Student: The site on this DUF6985 domain-containing protein from Massilia mixes acidic side chains with exposed aromatic and aliphatic ones, many on loops. How does a small helical binder satisfy both charge and grease?

Target: MTTLTDNIIGELSFNHTWSRPYQICFFDELMDVRLSLAGDETGFIQENQRSAYAHFNANLDFHLKTAEAAIFKYYLSVCYEYRERFGSEFADRMAPIITQEKELKILIKPTTVLIQESFDSDERIVGLLYDCSWDTSLGLAVKFINENIDEVGPQDIIL

Starting binder: MREKVEVFERFTDLLFWKRAEQLAKDLEEAREAERAGDADEADLYRFQTASSLRRAPIRVAEALERRLPEFLASL

Tutor: We can follow substitutions in the binder step by step, comparing each variant with the parent, the best design so far. All structures and binding outcomes here come from computation, not measurement.

Student: Binder Arg10, in helix 1, lies against target Gly39 and forms salt bridges with target Asp40 and Glu117. Does Arg10Val raise predicted binding?

Tutor: No, it falls sharply, and the variant has no reliable docked structure. Valine is short and uncharged, so it probably leaves those acids without a partner.

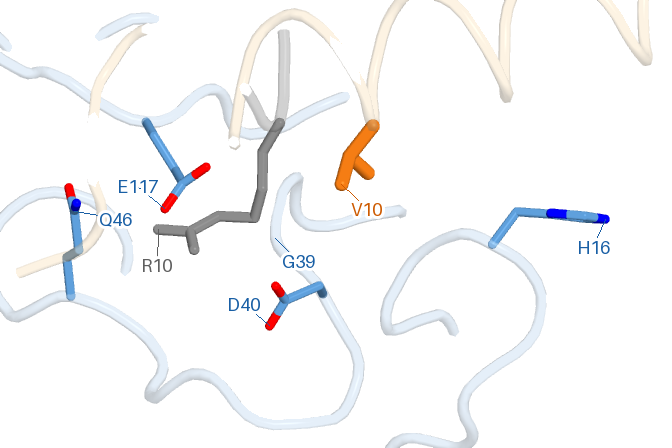
Arg10Val near target Gly39, Asp40 and Glu117, with the old side chain gray, the new one orange and target residues blue. In every panel, a dashed line is a polar contact in that particular model; the discussion ignores those that don't recur across predictions.

Student: Would I regret ordering Arg10Val with Arg59Asp? The binder's loop residue Arg59 hydrogen-bonds to target Ser137 and touches Leu138.

Tutor: Probably; predicted binding is far worse, again without a dependable pose. Arg10Val does that alone, so we learn little about Asp59.

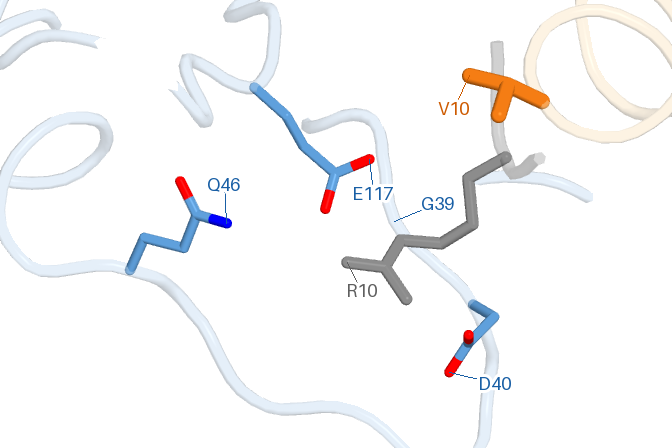
Arg10Val beside target Gly39, Asp40 and Glu117.

Student: In helix 3, Arg67 hydrogen-bonds to the backbone of target Ile158 and Leu159, though near the like-charged Lys143, and Phe71 rests on target Phe119. Is Arg67Ile with Phe71Asn better, worse or the same?

Tutor: Worse, in the prediction, with no trustworthy pose. Isoleucine's side chain cannot donate hydrogen bonds and asparagine offers little greasy surface; either could matter.

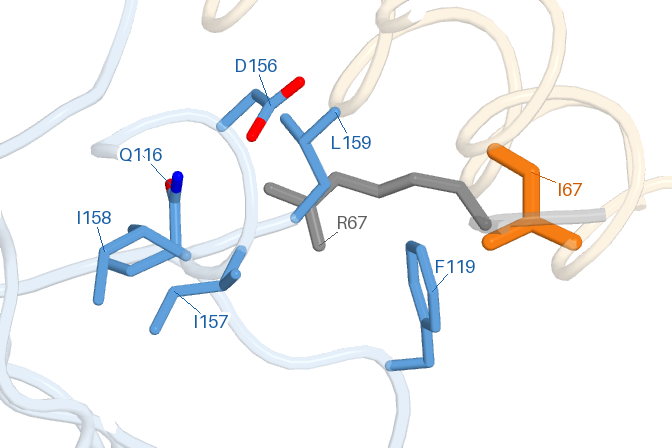
Arg67Ile near target Ile158 and Leu159.

Student: Ser52, in helix 2, only grazes target Ser137. Does Ser52Trp improve binding, or is it a liability?

Tutor: Neither; predicted binding is about level, so the parent stays. Tryptophan settles against target Ser137, and binder Arg19 gains contacts with target Leu138 and Gln155. Perhaps a small polar serine offers a big ring little worth burying.

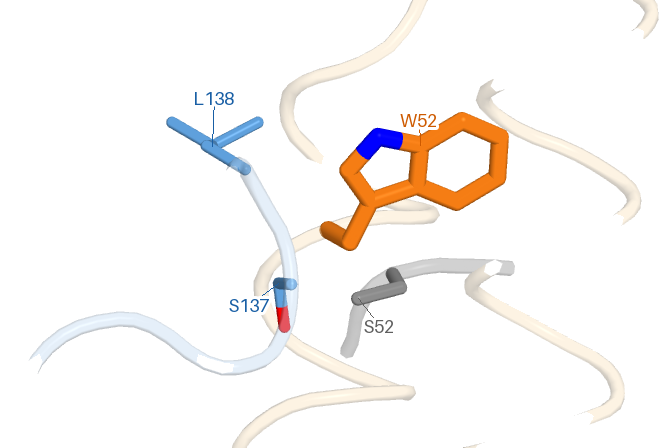
Ser52Trp beside target Ser137 and Leu138.

Student: Lys25 in helix 1 pairs with target Asp131, and Glu41 in helix 2 with target Arg93. In what direction, if any, would Lys25Tyr plus Glu41Arg move binding?

Tutor: Steeply downward, the model predicts, and the pose is uncertain. Both salt bridges are given up, and Arg41 would face another positive charge. That may explain it, though I cannot divide the blame.

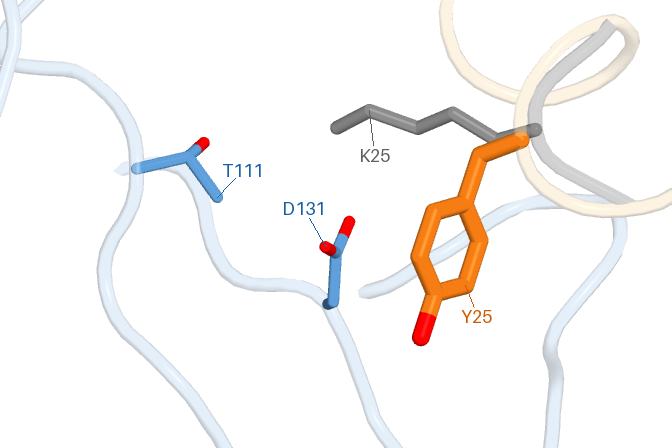
Lys25Tyr near target Thr111 and Asp131, with the variant laid onto the parent's pose.

Student: In helix 1, Phe11 touches target Gln116, Glu117 and Phe119, while Trp17 packs against and hydrogen-bonds to target His16. Do Phe11Arg and Trp17Tyr strengthen binding?

Tutor: Yes, predicted binding rises greatly, and this becomes the parent. Arg11 lies along target Gln116 and Leu159 and hydrogen-bonds to the Leu159 backbone, which binder Arg67 releases. Tyr17 still touches target His16, without the hydrogen bond. Arginine plausibly suits the polar end of the target chain, but the pair shares the credit.

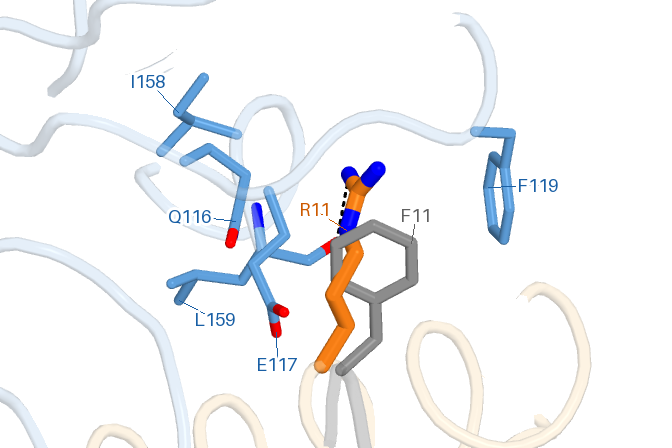
Phe11Arg among target Gln116, Glu117, Phe119 and Leu159.

Student: Would I regret Arg11Leu with Leu44Tyr? Arg11 holds target Gln116 and Leu159, and Leu44, in helix 2, nestles against target Phe86, Phe90 and Met94.

Tutor: Probably; modelled binding weakens. Tyr44 keeps the same neighbours, while Leu11 touches target Phe119 instead and loses the backbone hydrogen bond. That loss is a likely cause, although tyrosine may also fit its greasy patch less well.

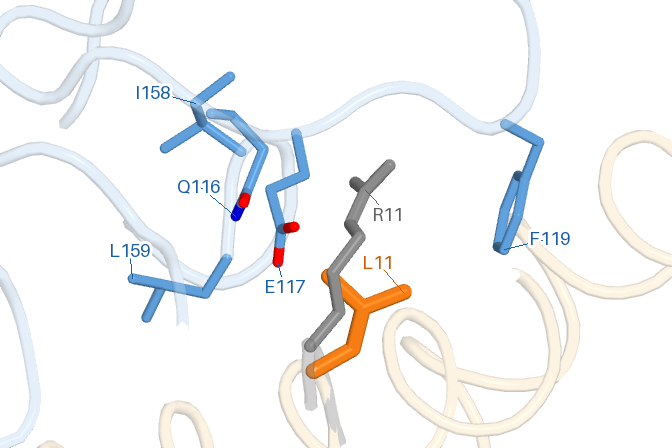
Arg11Leu near target Gln116, Phe119 and Leu159.

Student: Take Arg11Phe, Leu14Val, Glu41Val and Arg55Phe. Arg11 grips target Leu159, and Leu14 touches target Thr17 and Leu159. In helix 2, Glu41 pairs with target Arg93, while Arg55 pairs with target Asp135 and touches Leu138, near the like-charged Arg85. Better, worse or the same?

Tutor: Much worse by prediction, with no convincing placement. Stripping out salt bridges and a hydrogen bond while shortening a packing side chain offers several possible causes, none isolated.

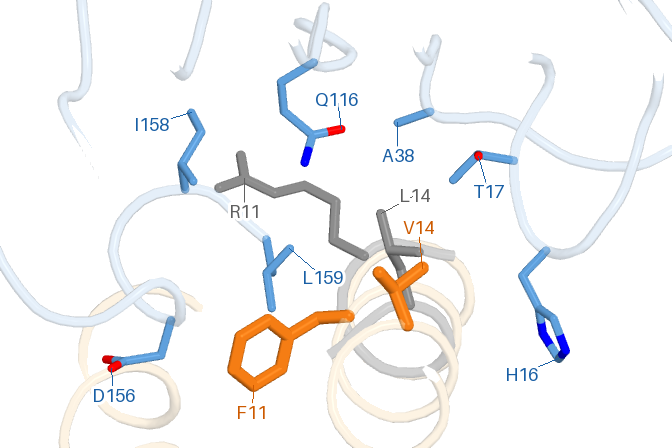
Arg11Phe and Leu14Val near target Thr17, Gln116 and Leu159.

Student: Are Arg11Ile, Leu14Tyr, Gln48Leu and Arg55Lys together an improvement or a liability? Positions 11, 14 and 55 start with those same contacts; Gln48, in helix 2, touches target Phe86 and hydrogen-bonds to Thr136 and Ser137.

Tutor: A serious liability, as computed. Ile11 shifts to target Phe119, Tyr14 keeps leucine's partners, Leu48 only brushes the target loop, and Lys55 finds no lasting contact. The lost polar links probably matter, and here lysine fails to keep arginine's salt bridge despite its charge.

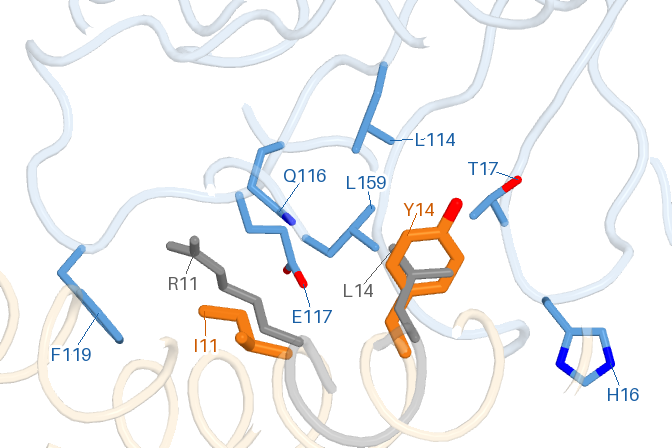
Leu14Tyr and Arg11Ile near target Thr17, Phe119 and Leu159.

Student: Which way would Tyr17Phe, Arg19Glu, Leu23Met and Lys25Arg move binding? In helix 1, Tyr17 touches target His16, and Arg19 touches target Leu138 and pairs with Asp156. Leu23 and Lys25 have no stable contact in this parent.

Tutor: Downward, in the model. Phe17 keeps target His16, Met23 stays clear, and Arg25 skims target Asp131. Glu19 still touches target Leu138 but loses the salt bridge, as does binder Arg55. I suspect the charge reversal near target Asp156, though it is not tested alone.

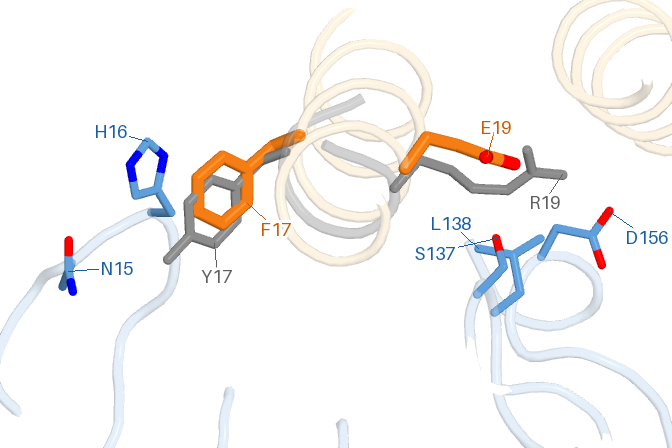
Arg19Glu and Tyr17Phe with target His16, Leu138 and Asp156.

Student: Do Val7Phe, Asp13Ser, Gln22Leu and Thr49Ile increase binding? In helix 1, Val7 touches target Glu117 and Phe119, and Gln22 touches target Ser137 and hydrogen-bonds to the Thr136 backbone. Asp13, and Thr49 in helix 2, make no steady contact.

Tutor: Yes, predicted binding goes up, and all four pass into the new parent. Phe7 spreads over target Glu117, Ser118 and Phe119, and Leu22 meets target Ser137 and Leu138. Ser13 and Ile49 stay off the target. Added nonpolar packing is a reasonable explanation, though removing an acid near an acidic site might also help.

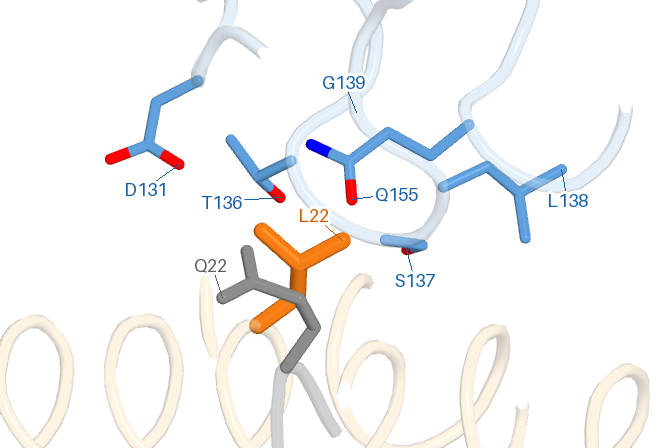
Gln22Leu beside target Thr136, Ser137 and Leu138.

Student: Would I regret Arg10Tyr with Lys25Tyr? Arg10 still bridges target Asp40 and Glu117, and Lys25 pairs with target Asp131 in this parent.

Tutor: Probably; expected binding declines. Tyr10 packs along target Ala38, Gly39 and Asp40 and hydrogen-bonds to the backbone of His16 and Gly39. Tyr25 touches target Thr136. These neutral contacts apparently cannot replace the salt bridges, which fits the earlier valine result.

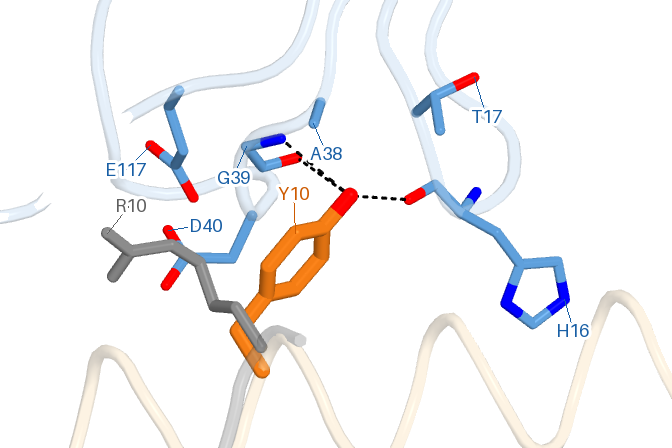
Arg10Tyr among target His16, Ala38, Gly39, Asp40 and Glu117.

Student: Asp26, in helix 1, hydrogen-bonds to target Thr136, and Ser52 sits against target Ser137. Is Asp26Gln with Ser52Glu better, worse or the same?

Tutor: The prediction is worse. Gln26 hydrogen-bonds to both target residues and Glu52 still touches target Ser137. However, binder Arg55 loses its links to target Asp135 and Ser137, and binder Gln48 its backbone bond to that serine. Bulk alone seems insufficient, since tryptophan was tolerated at 52; a new acid there may disturb the network.

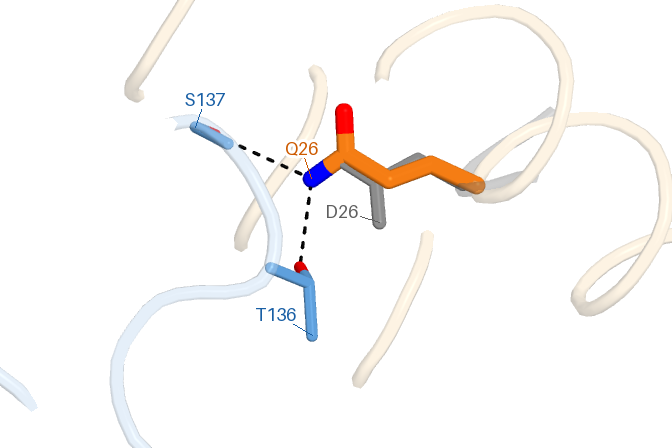
Asp26Gln beside target Thr136 and Ser137.

Student: Leu14 now packs against target Leu114 and Leu159. Is Leu14Pro an improvement or a liability?

Tutor: A large predicted liability. Pro14 touches target Thr17 and Ala38 instead of the leucines. Proline also lacks the backbone NH that a helix needs, so it probably sacrifices packing and distorts helix 1.

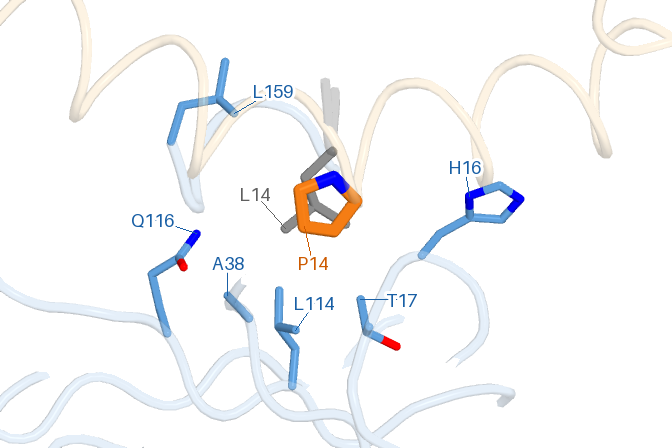
Leu14Pro near target Thr17, Ala38, Leu114 and Leu159.

Student: Leu23, in helix 1, has no regular contact with the target. Which way, if any, does Leu23Ile move binding?

Tutor: Upward, by prediction, making this the parent. Ile23 stays off the target too. Binder Gln48 and Ser52 gain hydrogen bonds to target Ser137, while Leu22 and Arg55 lose touch with it. Packing between the binder's helices may shift, but the contacts do not settle the cause.

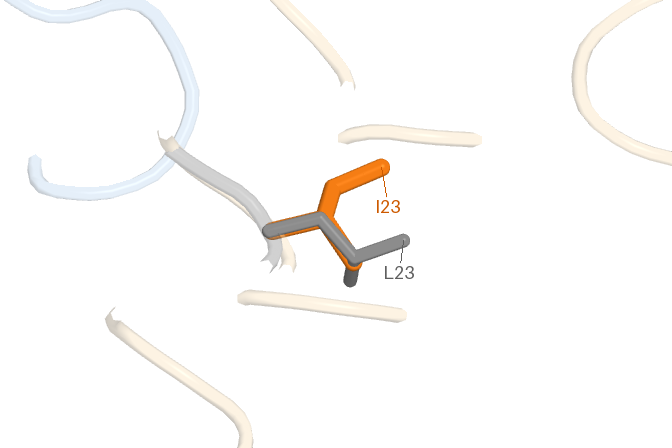
Leu23Ile, with no target residue close enough to draw.

Student: Arg19 lies on target Leu138 and pairs with Asp156. Does Arg19Lys make binding stronger?

Tutor: No, it is predicted to weaken. Lys19 keeps the salt bridge but leaves target Leu138, and binder Arg55 loses target Asp135. Since the glutamate variant kept that packing without the bridge and also declined, this position seems to want both, as arginine's broad, charged tip allows.

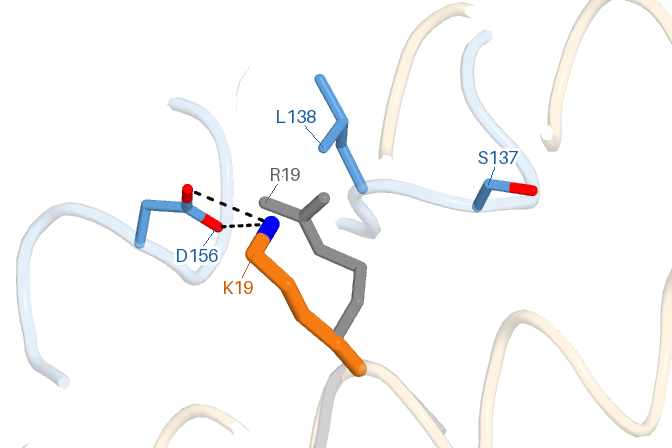
Arg19Lys near target Leu138 and Asp156.

Student: Glu3, at the start of helix 1, only brushes target Phe119. Would I regret Glu3Leu?

Tutor: Not really; computed binding is essentially unchanged, and the parent stays. Leucine makes equally glancing contact, probably too peripheral for its greasiness to count.

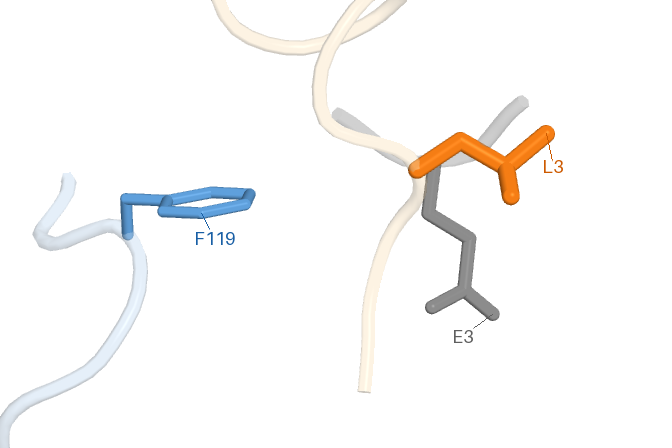
Glu3Leu near target Phe119.

Student: Which design comes out best overall?

Tutor: The one carrying Val7Phe, Phe11Arg, Asp13Ser, Trp17Tyr, Gln22Leu, Leu23Ile and Thr49Ile. Its modelled interface is confident, and its predicted binding far exceeds the start's.

Final binder: MREKVEFFERRTSLLFYKRAELIAKDLEEAREAERAGDADEADLYRFQIASSLRRAPIRVAEALERRLPEFLASL

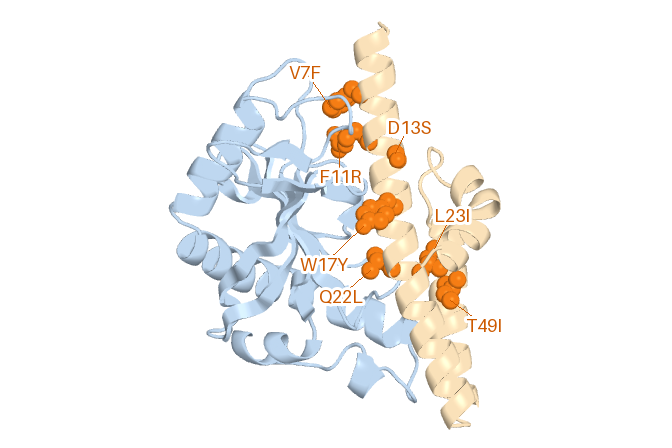
The whole final complex, with the target pale blue, the binder pale orange and side chains that differ from the start as orange spheres.

Student: So what does this target want from a binder?

Tutor: The predictions favor a helix 1 face that intersperses arginines with nonpolar side chains. Single substitutions support Arg10 for target Asp40 and Glu117, Arg19 for target Asp156 and Leu138, and, at least over proline, Leu14 against target Leu114 and Leu159. They also favor isoleucine at 23, off the interface.

Support is only joint for Arg11 reaching the target Leu159 backbone, aromatic Phe7 and Tyr17 on target Phe119 and His16, and Leu22 on target Leu138. The same goes for keeping Leu44 on the target's Phe86, Phe90 and Met94 patch; the charges of Lys25, Glu41 and Arg55 opposite target Asp131, Arg93 and Asp135; and polar Asp26, Gln48 and Ser52 along target Thr136 and Ser137.

The predictions argue against neutralizing or reversing paired charges, assuming lysine can replace arginine, or putting proline inside helix 1. Extra nonpolar surface at binder positions 3 and 52 brings no predicted gain.